Shaping an antibody Fv against PTS ascorbate transporter subunit IIB

The surface that this antibody covers is a patch of loops, bordered by strands and helices, on PTS ascorbate transporter subunit IIB from an Actinomycetes bacterium. It mixes charged and polar side chains with hydrophobic ones and with exposed backbone. Every structure and outcome described here is a computed prediction, and none comes from an experiment.

The target sequence, which may be one domain of the protein, is: MRIYCVCGAGIGTSVILARNAQKVLSELGIAADVTAVAMANLGQLPAAQLILATKDVAEDLILTNSEIVVLKSALDLPELKNALTAALS

The starting Fv is: VH: EVKLVESGGGLVKPGGSLKLSCAASGFSLSINHMSWIRQTPEKRLEWVATILAFSGKTYYPDSVKGRFTISKDNARNTLYLQMSSLRSGDTALYYCTRDLDYDTPERVWGQGTTVTVSS VL: DVLMTQTPLSLPVSLGDQASISCRSSQSLLTKIGVNVLEWYLQKPGQSPKLLIYKASNRLSGVPDRFSGSGSGTDFTLKISRVEAEDLGVYYCFQDLDNRATFGSGTKLEIK

Predicted starting complex, target first:
């Protein structure tokens, strides 16, 4: 399973989101390839099953065919866990 | 090997119903978007239904909306198309497809199953 | 839904000729991430459609470099620099923005 993390606050925030997502997925027993991606680079990459995006960029991703999980904060672990559980359970 | 095998096609009178099946192997329906695409006798390609992998949201063109229902059984790894109120314009070869590919941009197609709507 | 207008409907050629096929969409296929969601397929008799070009200009691995795609927004072109016998068949343009797909009507590439 391929997952991209995209944040409006820049690639560093996306890396934190990807690291947190990998931690949550491990706790859920779900295997996935989680990658932080800059918005500008998405068009050059293979499709992902899931995109984890902060609200500020999620509107720009509506025209993709990946399913999008929208987060208020890249840093909120409880929000992330709830969102991933709902999307993947 | 990734493979899609459609079945359930046949001859149906106008107004009738038919359910198509697509057995998938080599990948999981639970993490892939799936569609039905048909080819008419005039060789036009027409998309008729999509189901999203996780949310299970469904999409249809206006030409079949309300008459066709896409569904899946993740445990059986099988995609379905329930067709009702069939018309002569629904006569086609029906393909099952895996739409979202995470390794290549290439959609996977089955061999198709033929539906003929004739009085 | 997005209407895909494909021209010509029939394209007779001699082997070795250049061929050019046009596809026009009723809406822009250019996304906010800078990608044109436009594909070109070739279908030979008795086969399912096969992908040649994705994202308007990217050749699928294994597709010969005599195939090229160009264009952006609403106007797209597929070119074949030197037609070979294996290139004969029906070509379709395709888009699937917003999980709602449409195909062009097809262009039959055939020998004069």
């Amino acid at each position: 399973m391929r997952i991209y993390c995209v944040c409006g606050a820049g690639i560093g925030t996306s890396v934190i989101l990807a690291r947190n997502a990998q931690k949550v997925l491990s706790e859920l027993g779900i295997a996935a390839d989680v990658t932080a991606v800059a918005m500008a680079n998405l068009g050059q990459l293979p499709a992902a099953q899931l995109i984890l995006a902060t609200k500020d960029v999620a509107e720009d991703l509506i025209l993709t065919n990946s399913e999008i999980v929208v987060l208020k904060s890249a840093l909120d672990l409880p929000e992330l866990k709830n969102a991933l559980t709902a999307a993947l359970s | 090997e990734v493979k899609l095998v459609e079945s359930g096609g046949g001859l149906v009178k106008p107004g009738g119903s038919l359910k198509l099946s697509c057995a998938a192997s080599g990948f999981s329906l639970s993490i892939n978007h799936m569609s039905w695409i048909r080819q008419t006798p005039e060789k036009r390609l027409e998309w008729v239904a999509t189901i999203l992998a996780f949310s299970g949201k469904t999409y249809y063109p206006d030409s079949v909306k309300g008459r066709f229902t896409i569904s899946k059984d993740n445990a059986r790894n099988t995609l379905y198309l329930q067709m009702s109120s069939l018309r002569s314009g629904d006569t086609a070869l029906y393909y099952c497809t895996r739409d979202l590919d995470y390794d290549t941009p290439e959609r996977v197609w089955g061999q198709g199953t033929t539906v003929t709507v004739s009085s | 839904d997005v209407l895909m207008t494909q021209t010509p409907l029939s394209l007779p050629v001699s082997l070795g000729d250049q061929a050019s096929i046009s596809c026009r969409s009723s809406q822009s296929l250019l996304t906010k991430i800078g990608v044109n969601v436009l594909e070109w397929y070739l279908q030979k008799p008795g086969q399912s459609p096969k992908l040649l070009i994705y994202k308007a200009s990217n050749r699928l691995s294994g597709v010969p470099d005599r195939f090229s795609g160009s264009g952006s927004g609403t106007d797209f072109t597929l070119k074949i620099s030197r037609v070979e016998a294996e290139d004969l068949g029906v070509y379709y343009c395709f888009q699937d923005l917003d999980n709602r797909a449409t195909f062009g009507s097809g262009t039959k590439l055939e020998i004069k």

Numbering runs sequentially along each chain and follows no antibody convention. Binder residues are marked VH or VL, and all others belong to the target. Each mutant is made from, and compared with, the best design so far, called the baseline.

In the starting model, VH A53, F54 and S55 of CDR-H2 hydrogen bond to the target's strand residue E67, while VH Y102 and D103 of CDR-H3 meet target R2. On the light chain, VL K32 forms a salt bridge with D60, VL I33 rests against helix residues M39 and L42, and VL D96 hydrogen bonds to N65.

The first mutant combines VH S55→N, Y102→E and D103→N, and is predicted to destabilize the complex greatly. In the baseline, the serine hydrogen bonds to E67, the tyrosine lies against R2 and Q49, and the aspartate pairs with the positive charge of R2. The mutant cannot be placed reliably on the target. Losing an aromatic ring and a charge pair could both matter, but the swaps cannot be judged separately.

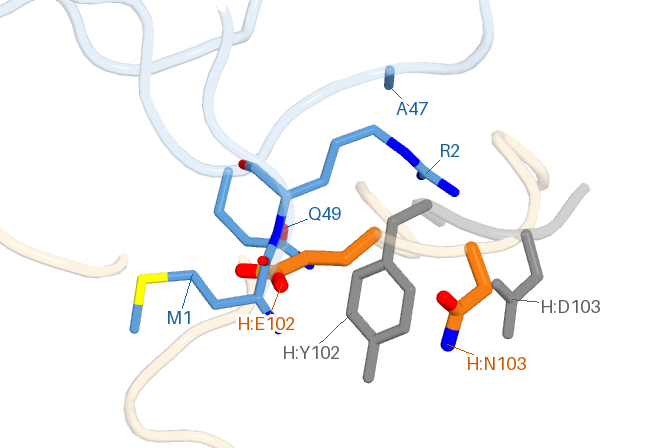
VH Y102→E and D103→N are laid onto the baseline pose near target R2, A47 and Q49, with old side chains gray, new ones orange and target residues blue. These views use one predicted model apiece and draw its polar contacts as dashes; only those that persist from model to model count as bonds in the text.

Swapping VH A53→L, F54→V and S55→I together is also predicted to be strongly destabilizing. All three original residues bond to E67 through their backbones, and the phenylalanine also touches Q49, L50 and L88. No trustworthy binding mode emerges for the mutant. Isoleucine lacks serine's hydroxyl, and the branched side chains may crowd the loop, though no single swap can be blamed.

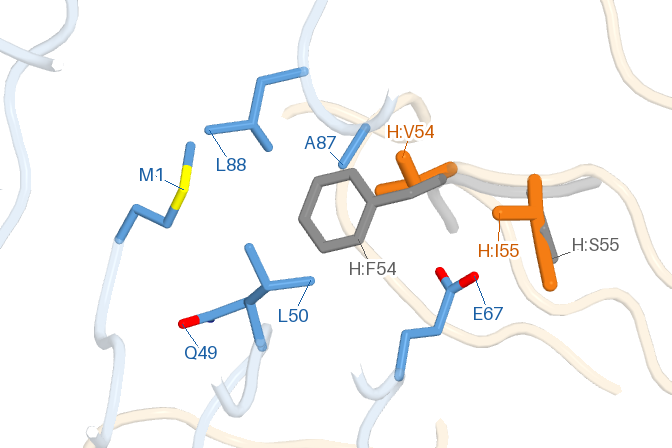
VH F54→V and S55→I are laid onto the baseline pose beside target Q49, L50, E67 and L88.

With VH A53→Y alone, predicted stability again falls sharply. Alanine contributes a backbone hydrogen bond to E67, while the tyrosine mutant has no dependable pose. A plausible inference is that a large ring cannot fit where the backbone must approach the target so closely.

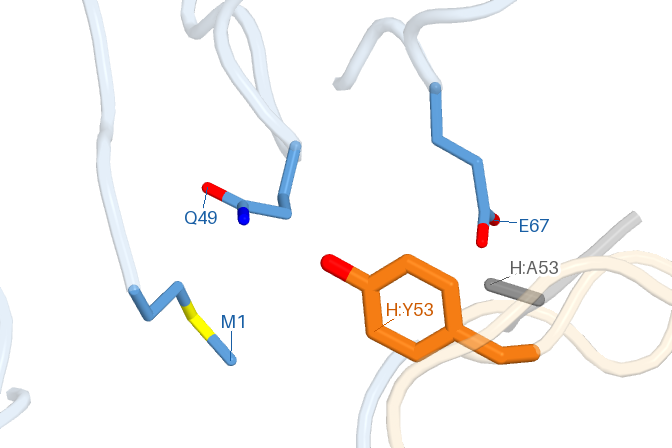
VH A53→Y is shown with target M1, Q49 and E67.

Next door, VH F54→W is predicted to destabilize the complex severely. Phenylalanine sits among Q49, L50, E67 and L88, but with tryptophan the model leaves the Fv's position uncertain. The larger indole may exceed the space between the target's strands and helix.

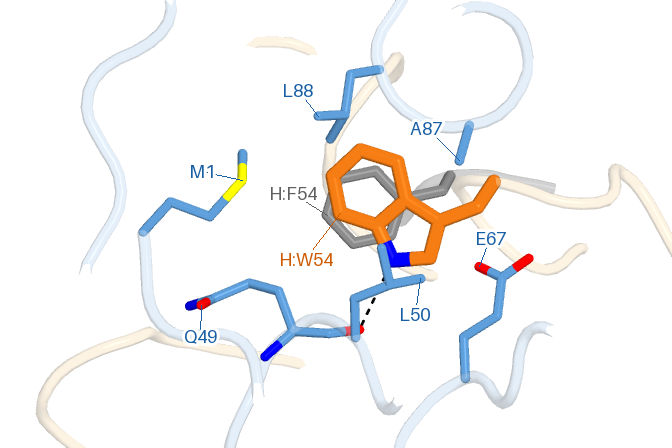
VH F54→W is shown among target Q49, L50, E67 and L88.

VH F54→I is predicted to stabilize the complex, and this mutant becomes the baseline. Isoleucine keeps the backbone bond to E67 and the packing against E67 and L88, while giving up phenylalanine's contacts with Q49 and L50. Nearby, the backbone of VH I31 gains a hydrogen bond to Q49, and that of VH A53 loses its bond to E67. A compact hydrophobic side chain may let the loops settle more comfortably than a ring does.

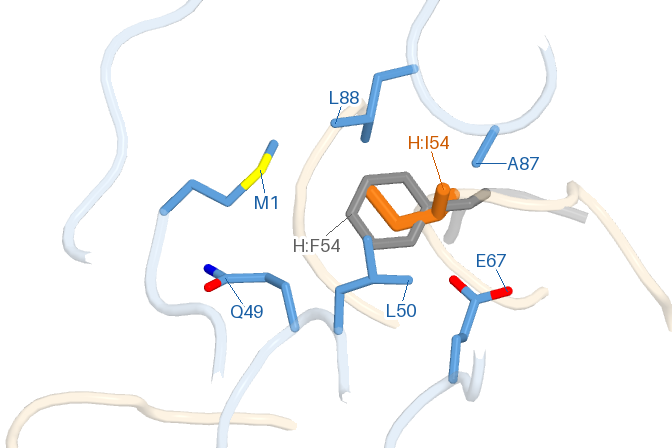
VH F54→I is shown with target L50, E67, A87 and L88.

In CDR-L3, VL N99→T lowers the predicted stability. The asparagine only grazes N65, and threonine makes no consistent contact at all. The backbone hydrogen bond from VL D96 to N65 also disappears, which suggests that the asparagine helps to hold this loop in shape.

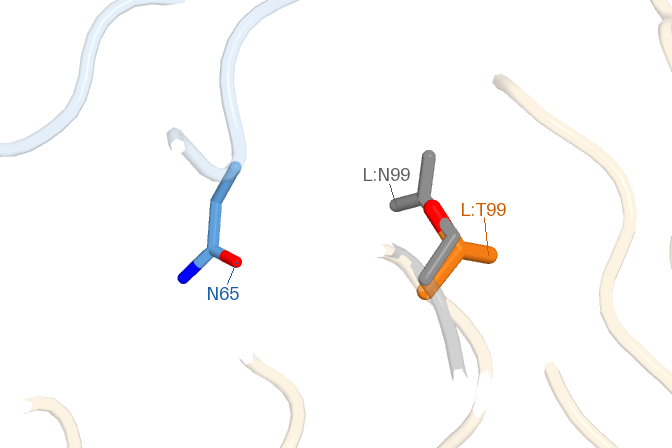
VL N99→T is shown near target N65.

The swap VL D96→H, in the same loop, is predicted to stabilize the complex and is carried forward. Histidine hydrogen bonds to N65 through backbone and side chain, just as aspartate does. The differences appear in CDR-L1, where VL T31 now meets L63 and VL I33 reaches G43 and T64. The benefit may therefore be indirect, with the light chain seating more closely once the acid is replaced.

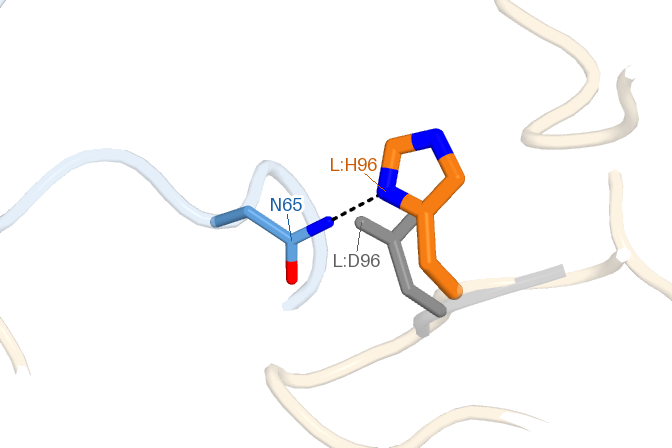
VL D96→H is shown beside target N65.

A mutant carrying VL I33→T, H96→S and N99→D is predicted to destabilize the complex by a wide margin. In the baseline, the isoleucine covers M39, L42, G43 and T64, and both the histidine and the asparagine hydrogen bond to N65. The mutant yields no reliable arrangement. Threonine offers less hydrophobic surface to the helix and serine has a shorter reach, but the share of each swap is unknown.

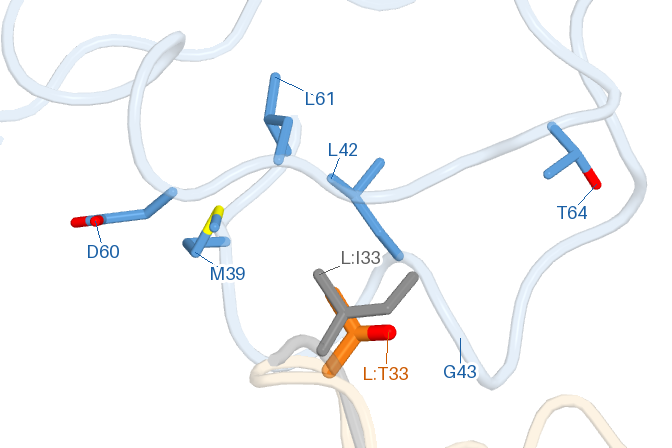
VL I33→T is shown with target M39, L42, G43 and T64.

Tested on its own, VH A53→L brings a large predicted destabilization. Alanine's backbone bond to E67, present again in the current baseline, gives way to a glancing contact. Across the interface, VL N99 loses its backbone bond to N65. As with tyrosine, added bulk seems to obstruct the close approach to the strand.

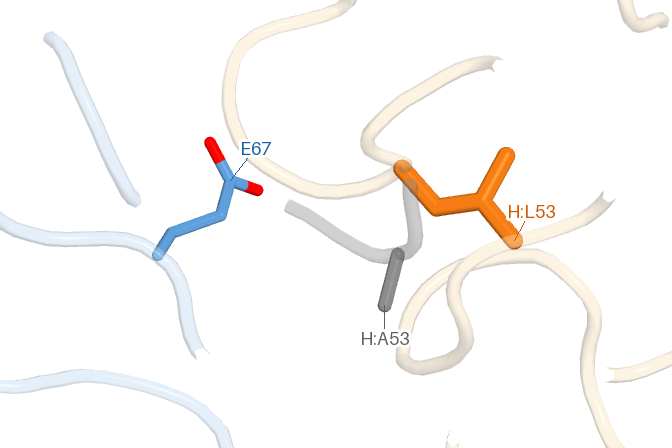
VH A53→L is shown next to target E67.

In CDR-H1, VH I31→S is predicted to destabilize the complex. The isoleucine's backbone hydrogen bonds to Q49, whereas serine only brushes that residue. A salt bridge from VH D103 to R2, not steady in this baseline, is regained but does not compensate. Since the lost bond involves the backbone, the branched side chain may act by positioning the loop.

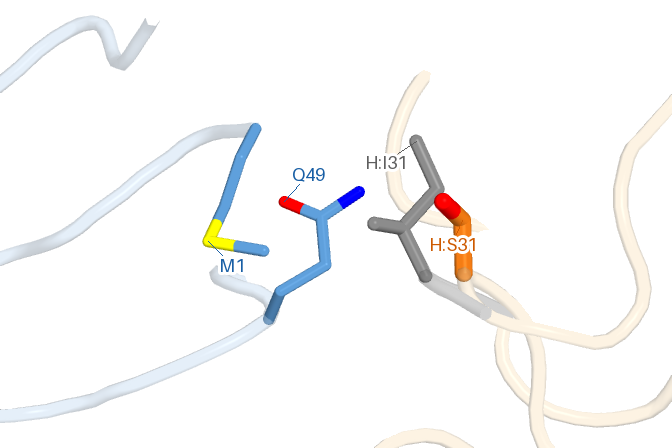
VH I31→S is shown with target M1 and Q49.

Together, VH L100→H, VH P105→E and VL L97→Y are predicted to stabilize the complex, and all three enter the baseline. At VH 100, leucine's contact with A47 is replaced by histidine packing against N65 and hydrogen bonding to it. The glutamate just grazes P46, where proline had no lasting contact, and the tyrosine lies on I62, where leucine lay on L63.

The neighbors adjust as well. VH Y102 now touches N65 and bonds to its backbone, while VH H33 trades its own bond to that backbone for packing. VL T31 leaves L63, and VL I33 leaves T64. Closer enclosure of the polar N65 is a reasonable explanation for the gain, although the credit belongs to the set of swaps.

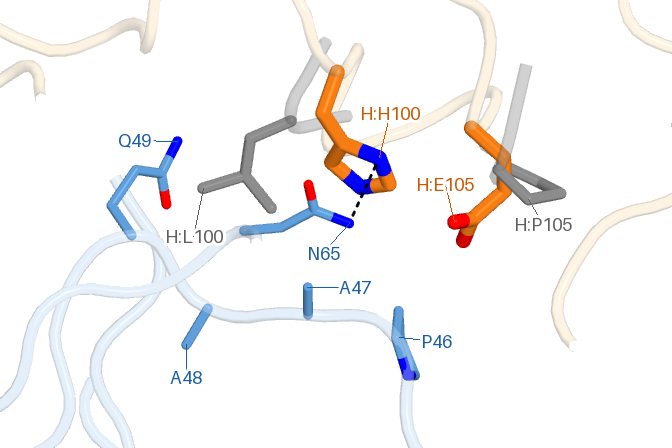
VH L100→H and P105→E are shown with target P46, A47 and N65.

VH A53→H is predicted to make the complex less stable. Histidine keeps alanine's backbone bond to E67, and it also packs against Q49 and hydrogen bonds to that residue's backbone. VL T31 picks up a contact with I62. These added contacts do not explain the decline, which may reflect strain from fitting a ring into a tight position.

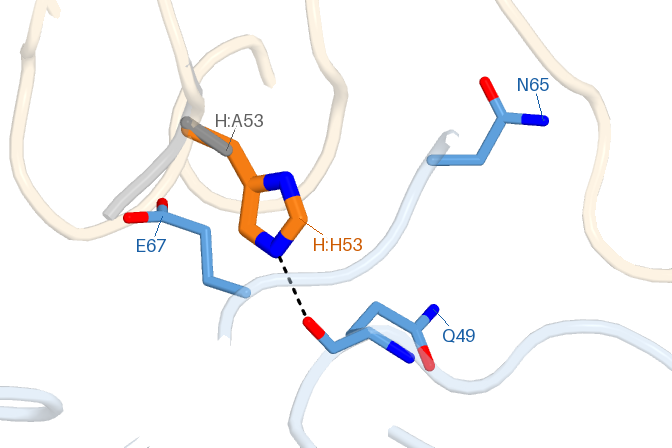
VH A53→H is shown with target Q49, N65 and E67.

VH I31→V leaves the predicted stability essentially unchanged, and isoleucine is retained. In this baseline, either residue only skims M1 and Q49. Valine keeps the branched, nonpolar character that serine lacks, which may be all the position needs.

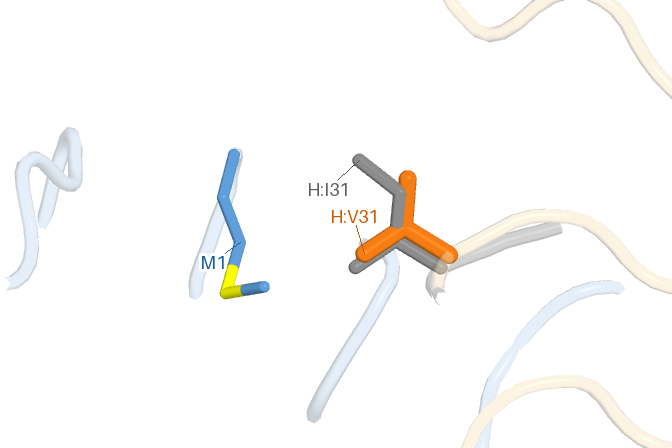
VH I31→V is shown near target M1.

The prediction for VH I54→T is a destabilized complex. Isoleucine by now nestles against L50, E67, A87 and L88. Threonine keeps the backbone bond to E67 and adds a side-chain bond to it, but loses both leucines, and the salt bridge from VH D103 to R2 also goes. The extra hydrogen bond apparently cannot repay the lost hydrophobic packing.

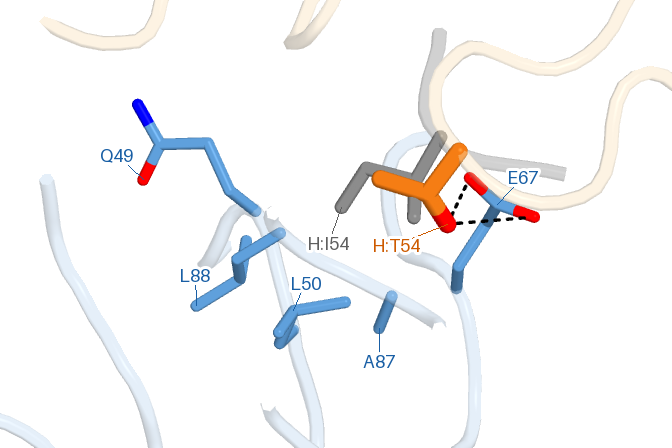
VH I54→T is shown among target L50, E67, A87 and L88.

VH Y102→D is predicted to destabilize the complex markedly. Tyrosine spans A47, A48, Q49 and N65, bonding to R2 through its own backbone and to the backbone of N65 through its side chain. Aspartate instead touches P46 and bonds to the backbone of A47. VH H100 loses its hold on N65 and VL I33 leaves M39, with new contacts from VH I54 to Q49 and VL I33 to L63 failing to make up the difference. A short acid probably cannot bridge the two target loops as the ring does.

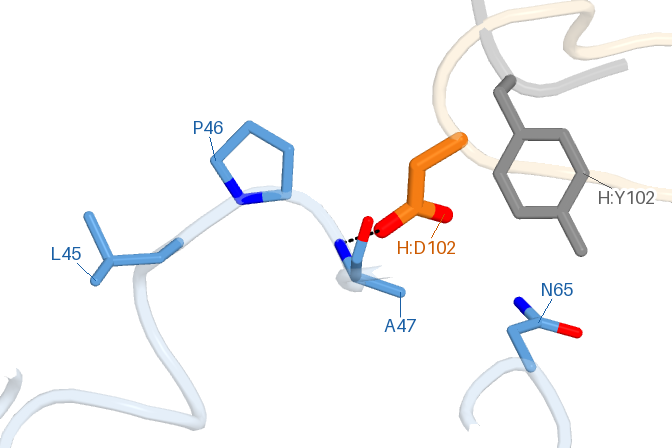
VH Y102→D is shown with target P46, A47 and N65, with the baseline binder laid onto the mutant's pose.

The best design overall carries VH F54→I, L100→H and P105→E with VL D96→H and L97→Y. It is predicted to form a far more stable complex than the starting Fv, and its interface is modelled with confidence.

Its sequence is: VH: EVKLVESGGGLVKPGGSLKLSCAASGFSLSINHMSWIRQTPEKRLEWVATILAISGKTYYPDSVKGRFTISKDNARNTLYLQMSSLRSGDTALYYCTRDHDYDTEERVWGQGTTVTVSS VL: DVLMTQTPLSLPVSLGDQASISCRSSQSLLTKIGVNVLEWYLQKPGQSPKLLIYKASNRLSGVPDRFSGSGSGTDFTLKISRVEAEDLGVYYCFQHYDNRATFGSGTKLEIK

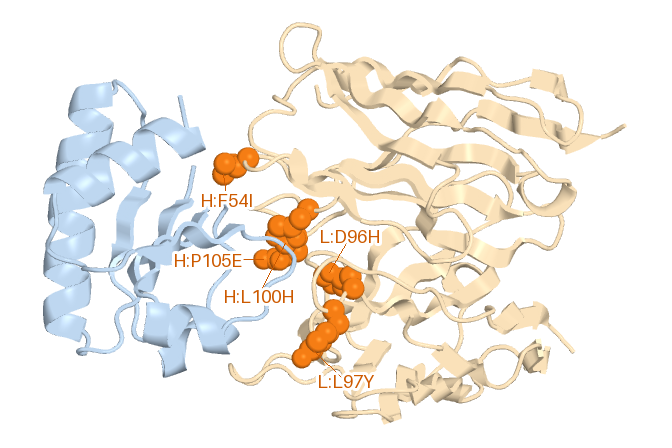
The whole final complex is shown with the target pale blue, the binder pale orange and the side chains that differ from the start as orange spheres.

For this target, the predictions favor a CDR-H2 whose backbone lies close against E67, with a small alanine at VH 53 and a compact hydrophobic isoleucine at VH 54 facing L50, A87 and L88. They favor tyrosine at VH 102, between the A47 loop and N65, and a branched nonpolar residue at VH 31. In CDR-L3 they prefer asparagine to threonine at VL 99, and histidine to aspartate at VL 96, which ends up against T64. VH H100 at N65 and VL Y97 at I62 are supported only as part of a group.

Other modelled contacts are worth preserving, though none is tested alone: the VH S55 hydroxyl at E67, the charge pairs of VH D103 with R2 and VL K32 with D60, the VL K55 bonds to the backbone of G43 and L45, and the hydrophobic VL I33 on M39 and L42. The predictions argue against bulk at VH 53, tryptophan or a small polar residue at VH 54, serine at VH 31, and an acid in place of VH Y102.